Mutating a nanobody against DinB

The target was the damage-inducible protein DinB from Alphaproteobacteria: MLLAADHVRLLARYNAWQNAQVMRAVDGVSLKLLTEDHGAFFGSILGTLNHILWADRLWLHRFGAKVATPEGSMEASTTLTPTGAAWSAERFATDGALRLWARDLHSIDLTGDLRWFSAVKGAEVSRPMALCVTHFFNHQTHHRGQVHAMLTRAGLPAPVTDLVFMPEEAQ

The starting nanobody, numbered sequentially along its chain, was: QVQLVESGGGLVQAEGSLRLSCLVSGDVDYIMMMGWYRQAPGKQREFVARILSSGIISYADSVRGRFTISKDNSKKTLYLQMGSLQPEDTAVYYCRLKNRGSYWGQGTQVTVSS

Folding the sequences together gives this model.
Amino acid sequence: MLLAADHVRLLARYNAWQNAQVMRAVDGVSLKLLTEDHGAFFGSILGTLNHILWADRLWLHRFGAKVATPEGSMEASTTLTPTGAAWSAERFATDGALRLWARDLHSIDLTGDLRWFSAVKGAEVSRPMALCVTHFFNHQTHHRGQVHAMLTRAGLPAPVTDLVFMPEEAQ
Amino acid sequence: QVQLVESGGGLVQAEGSLRLSCLVSGDVDYIMMMGWYRQAPGKQREFVARILSSGIISYADSVRGRFTISKDNSKKTLYLQMGSLQPEDTAVYYCRLKNRGSYWGQGTQVTVSS
């Protein structure tokens, strides 16, 4: 088995833990700083955060979670929300939906394929469900690494990222 | 309470066809997934086909191109059209519905003779 349902729940919790730290790091930070081009793949802190949020909503929708498809194309994903505060609110709601989806996940749900039209490929693609879910979390971590670098470079607080130090979930 | 009732199973010769139906009854809110699974004697229950709330449809490799899953929301019914049936398709076929809970039907027997 490529991926267990409990592993998905762990990664959903980690995602929320990371995003909560980013929300605190960008709280009260000027829009100018958040949209400044730092030379990252998606340019800015907010641009990269918006892209992750856009992709997460698209994948969650594909997985059957109660999440609408994001507005706009991948190319426009960097402008999904206009401010750090708007991003924080929408990220928080999306993390909630992800945690509910993961809570209710059964191992048999990770069997079989997903089939969708890929704008990247210009064609229908079919991939194992477990691979798609693995990619979903890998994509988040990849781009959060870019955000971490930009936060550090800007002198802002950066998340504690080591999963092994994630606090136990309270009862 | 959600209940699922399968029908349409039976005995069929190899290369034949069957259409399974799954009637959904009860108070159903947001449906994350509906699907078909099967269990042959002495084997574990395995995935056959599913429709996610996104409309995404998936098939097991062993049935791709031969089986078609569909649903009729007005009739609250999930279908599995099975074509080019082989003896290896012999199993009890189960309907599944997932929302916040997970629900299974009683199963319907499909037997494919050579």

Every structure here was predicted, and every effect on binding was a computational judgment of the interface, never a measurement.

We began with M to Y at position 32, in the binder's CDR1, and this variant was predicted to underperform the starting design. Neither could be placed reliably on the target, so no contacts explained the difference.

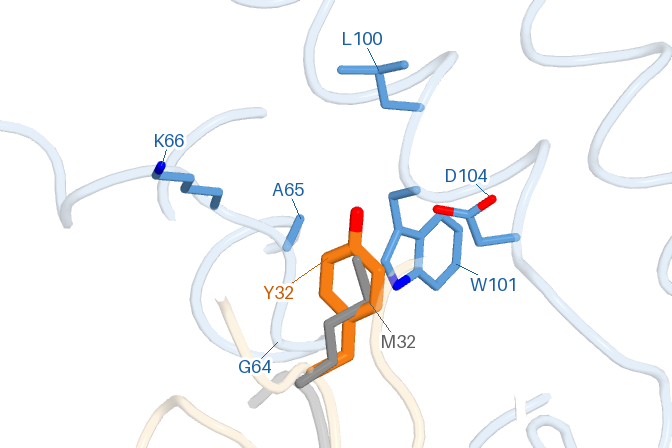
M to Y at position 32 near target W101 and D104, with the old side chain gray, the new one orange and target residues blue. Only one of the repeated predictions is pictured each time, with dashes for its possible hydrogen bonds; a bond that most other predictions lack is treated as absent in the text.

Next, Y to G at position 30, also in CDR1, weakened the predicted association. It removed an aromatic ring, but the binder's placement remained too uncertain to tell us why that mattered.

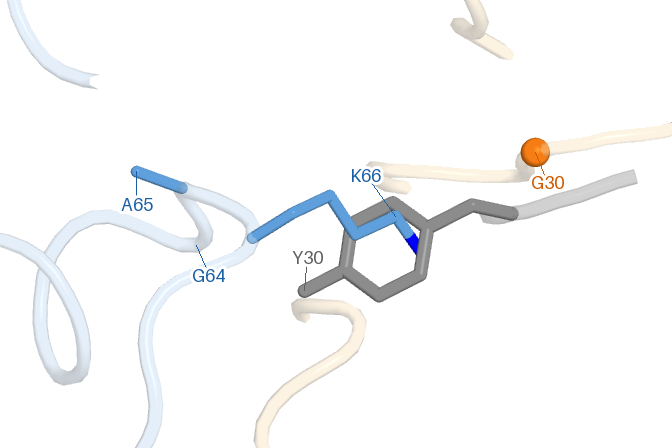
Y to G at position 30, with target G64, A65 and K66.

K to L at position 98, in CDR3, was expected to make the binder far more potent. A credible binding pose emerged, with the leucine against the target's D104 and L105. Perhaps this spot suited a compact, nonpolar side chain better than a long, charged one. This became the working design.

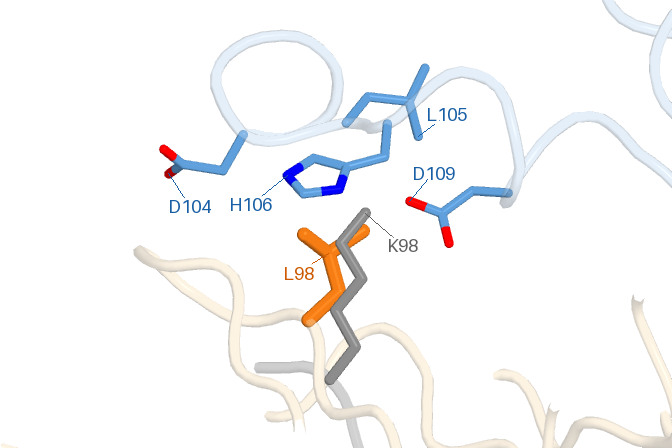
K to L at position 98, with target D104, L105, H106 and D109.

Per the model, Y to R at position 30 probably lowered affinity. The tyrosine had rested against target A65 and K66 and hydrogen-bonded to the A65 backbone, whereas arginine only grazed K66, another positive residue. Other contacts shifted both ways, but the ring seemed the better partner for this target loop, so it stayed.

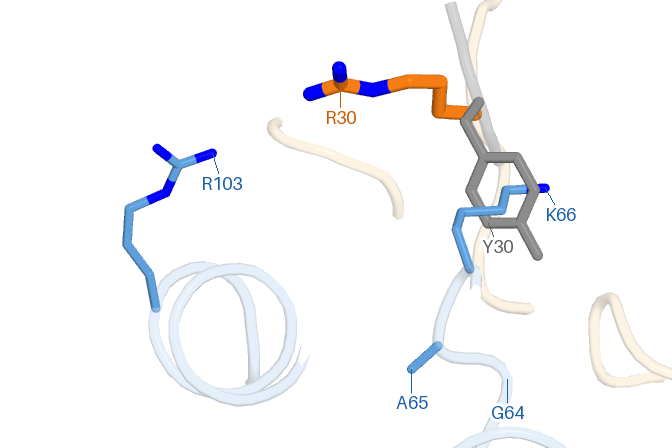
Y to R at position 30, with target G64, A65, K66 and R103.

Then came S to L at position 102, in CDR3, and the computed verdict was a severely impaired binder. Serine had touched and hydrogen-bonded to the target's H106. With leucine, the binder no longer had a dependable pose. Either the added bulk or the missing hydroxyl could have been responsible.

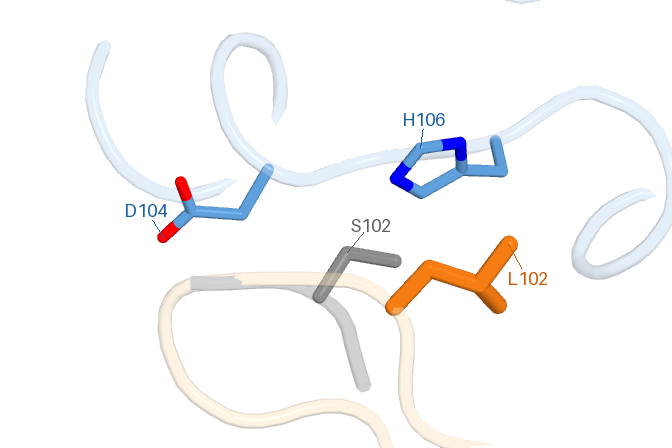
S to L at position 102, with target D104 and H106.

With M to Y at position 32, now alongside the binder's L98, the predicted hold tightened greatly. Methionine had touched target G64 and W101. Tyrosine lay against A65, W101 and D104 and hydrogen-bonded to D104, while binder L98 moved from D104 to D109. We carried this forward. The same mutation had hurt at the outset, so its value apparently depended on the residue at position 98.

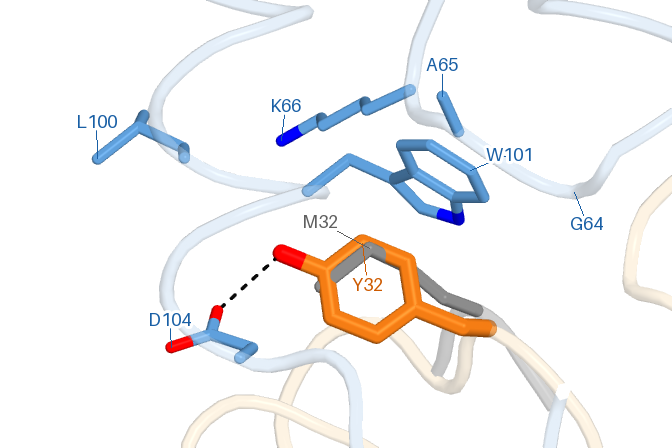
M to Y at position 32, with target G64, A65, W101 and D104.

The variant with Y to Q at position 32 underperformed the working design in the prediction. Glutamine still touched target W101 and found a hydrogen bond to its backbone, but gave up A65 and D104. A flexible amide seemed only a partial substitute for the ring and its hydroxyl, and we kept tyrosine.

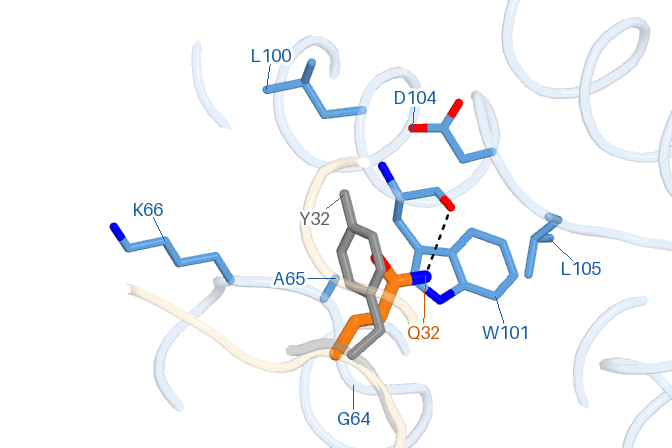
Y to Q at position 32, with target A65, W101 and D104.

S to L at position 102, tried again with binder Y32 in place, sharply weakened the modelled association. Both side chains touched target H106, so the contacts offered no explanation. But serine had no hydrogen bond to lose this time, which made size the likelier problem.

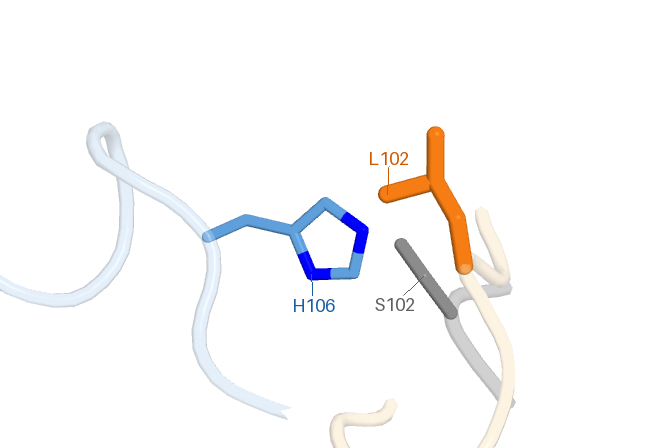
S to L at position 102, beside target H106.

N to I at position 99, in CDR3, was expected to leave the binder much less potent. Either residue only brushed target D104. Elsewhere, CDR3 gained contacts, but binder Y32 lost its hold on D104 and binder Y30 lost its hydrogen bond to the target's G64 backbone. The asparagine may have mattered indirectly, by supporting a loop shape that kept CDR1 seated.

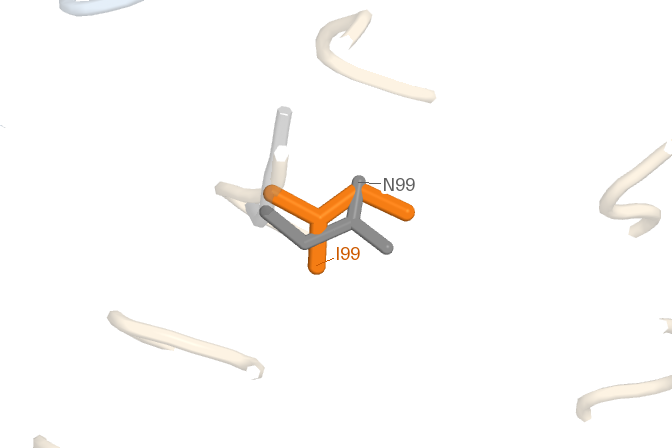
N to I at position 99, with no target residue close enough to be drawn.

In the model, R to S at position 50, in CDR2, cut affinity steeply. Arginine had hydrogen-bonded to the backbone of target T111 and D113, and without it no trustworthy pose remained. Serine was presumably too short to reach those backbone groups.

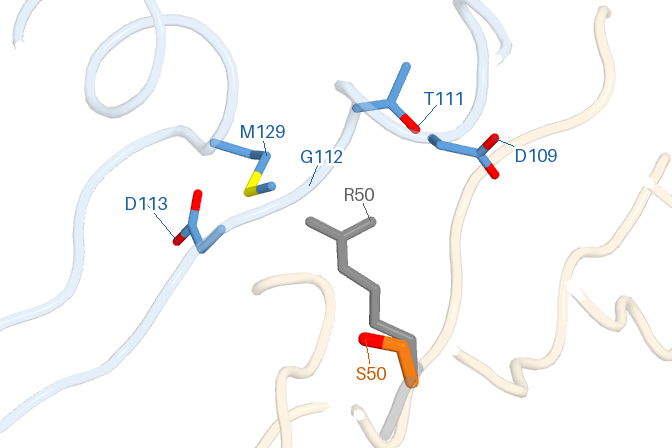
R to S at position 50, with the variant laid onto the earlier pose near target T111, G112 and D113.

For Y to F at position 32, the predicted verdict was a badly impaired binder. This step removed just the hydroxyl. The ring stayed on target W101 but traded A65 and D104 for G64 and L100, and binder Y30 lost its hydrogen bond to G64. The hydroxyl's bond to D104 therefore seemed to help position the ring and its loop.

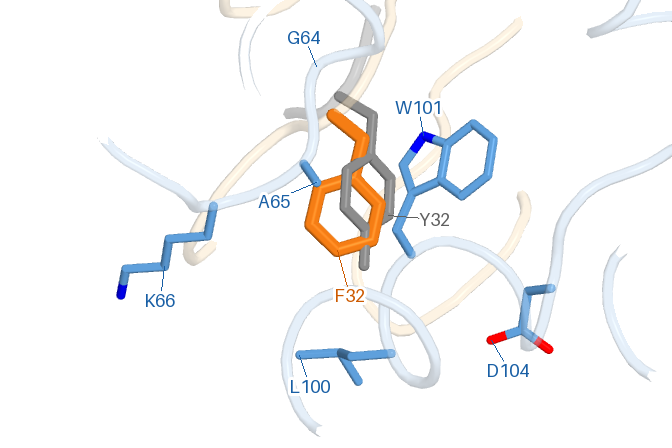
Y to F at position 32, with target G64, A65, L100, W101 and D104.

With I to L at position 56, in CDR2, the computed hold tightened. Both residues leaned on target R62, but leucine touched W116 where isoleucine had touched L114. These side chains are the same size, and branching one carbon farther out plausibly gave a better fit against the tryptophan. The working design now carried Y32, L56 and L98.

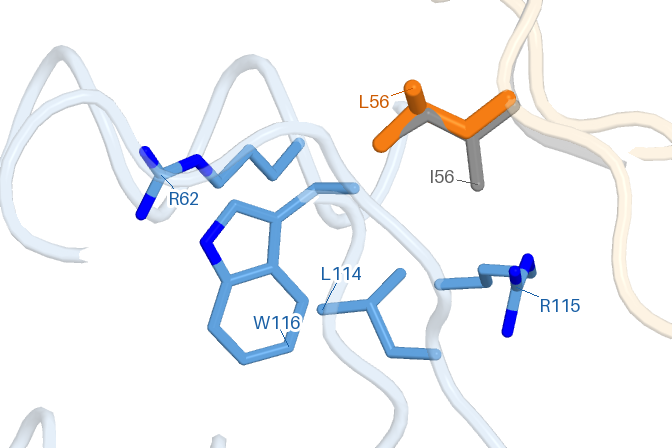
I to L at position 56, with target R62, L114 and W116.

The variant with S to A at position 102 roughly matched the working design in predicted binding. Alanine kept the contact with target H106, though binder S53 lost some packing against target G64. Together with the leucine results, this suggested that smallness mattered here and the hydroxyl was dispensable. Serine stayed.

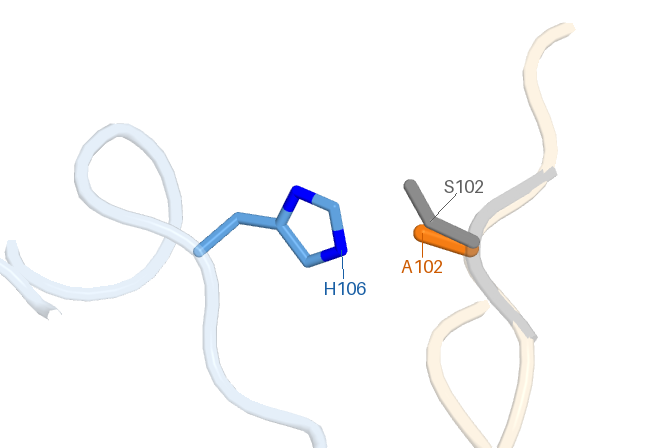
S to A at position 102, beside target H106.

R to G at position 100, in CDR3, greatly weakened the predicted association. Arginine had lain against target R103 and D104, despite sharing R103's positive charge. Glycine offered only a backbone hydrogen bond to R103, and binder Y30 and Y32 lost their hydrogen bonds to target G64 and D104, respectively. Lost packing and a floppier loop probably outweighed any relief from repulsion.

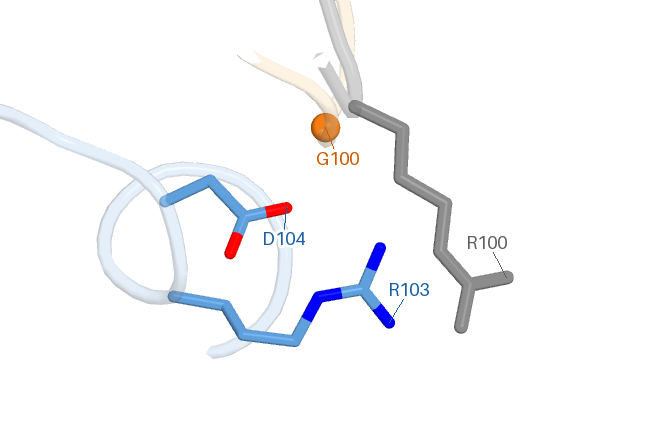
R to G at position 100, with target R103 and D104.

S to P at position 53, in CDR2, was predicted to render the binder far less potent. Proline still touched target G64 but lost serine's hydrogen bond to its backbone, and neighboring binder S54 lost its bond to the target's R62 backbone. Proline has no hydrogen to donate and restricts the chain, either of which could have upset this turn.

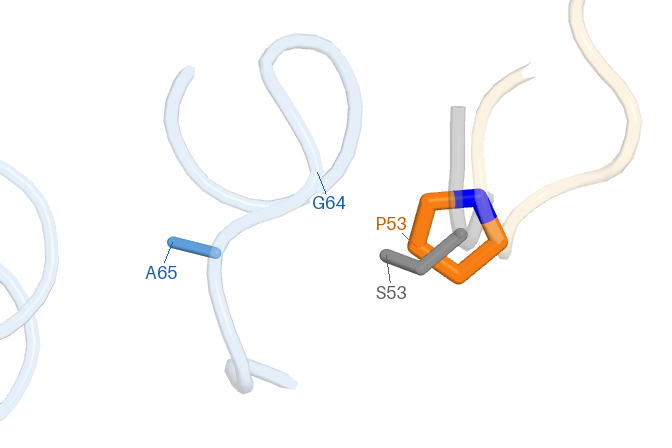
S to P at position 53, with target G64 and A65.

According to the model, Y to M at position 32, a return to the original residue, lowered affinity a great deal. Methionine settled against target G64 and W101, abandoning A65 and the hydrogen bond to D104. As with phenylalanine, nonpolar contact alone did not appear sufficient.

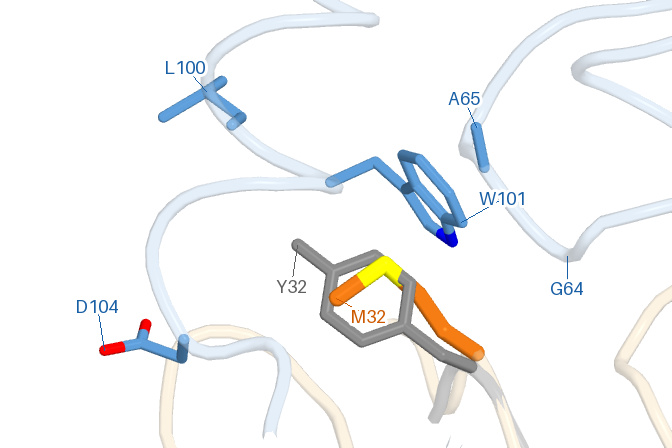
Y to M at position 32, with target G64, A65, W101 and D104.

Another reversion, L to K at position 98, drew a computed verdict of a heavily impaired binder. Leucine had simply rested against target D109. Lysine formed a salt bridge with it, hydrogen-bonded to the target's D104 backbone and touched L105 and H106. Those attractive contacts did not explain the result. One possibility was that stripping water from the lysine's charge cost more than they repaid.

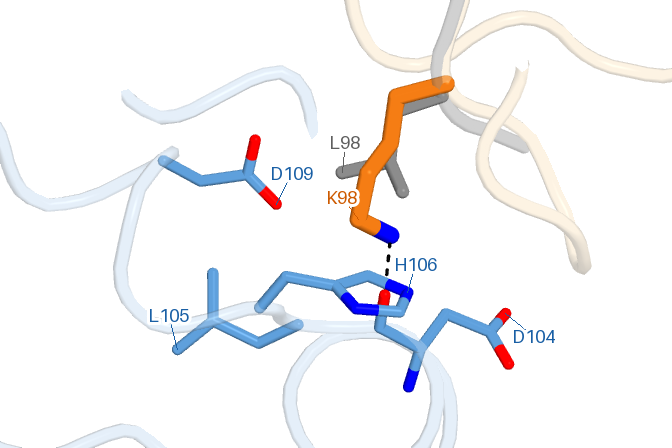
L to K at position 98, with target D104, L105, H106 and D109.

With R to N at position 50, the predicted hold loosened drastically. The hydrogen bond to the target's T111 backbone vanished, and the binder adopted a different pose, with asparagine touching target A85 and bonding to its backbone. Like serine, this shorter polar residue apparently could not replace arginine's reach and charge.

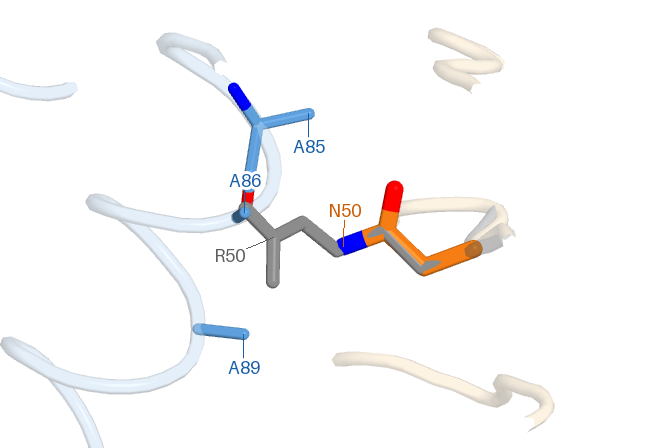
R to N at position 50, with the old binder laid onto the new pose near target A85, A86 and A89.

The best design overall combined K to L at position 98, M to Y at position 32 and I to L at position 56. It had a confidently modelled interface and was predicted to bind far better than the start.

Its sequence was: QVQLVESGGGLVQAEGSLRLSCLVSGDVDYIYMMGWYRQAPGKQREFVARILSSGLISYADSVRGRFTISKDNSKKTLYLQMGSLQPEDTAVYYCRLLNRGSYWGQGTQVTVSS

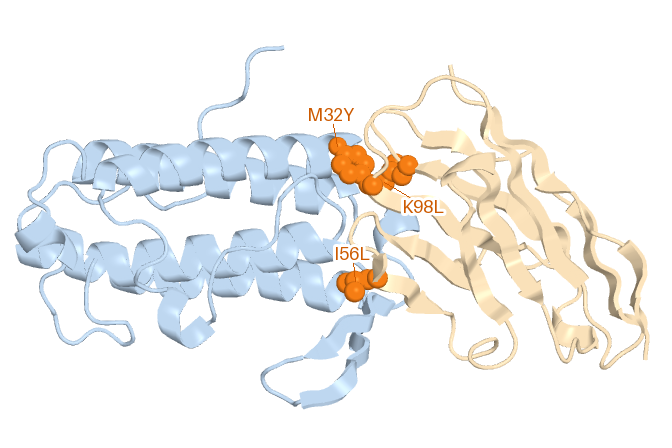
The final complex, with the target pale blue, the binder pale orange and the side chains that differ from the start as orange spheres.

So what did this target want? In CDR1, the predictions favored tyrosine at position 30, along the target's G64 to K66 loop, and at position 32, with its ring on target W101 and a hydrogen bond to D104. In CDR2, they favored a long arginine at 50 reaching the target's T111 backbone, serine at 53 bonding to target G64, and leucine at 56 against target R62 and W116.

In CDR3, they favored leucine at 98 beside target D109, asparagine at 99, arginine at 100 against target R103 and D104, and a small serine or alanine at 102 beside target H106. The binder's R96 also formed a salt bridge with target D109, and its framework residues Y37, R45 and W104 surrounded target I108, though no step tested these.

The predictions argued against replacing either tyrosine, shortening position 50, or putting proline at 53, isoleucine at 99, glycine at 100 or bulk at 102. They also disfavored lysine at 98, however inviting its salt bridge looked.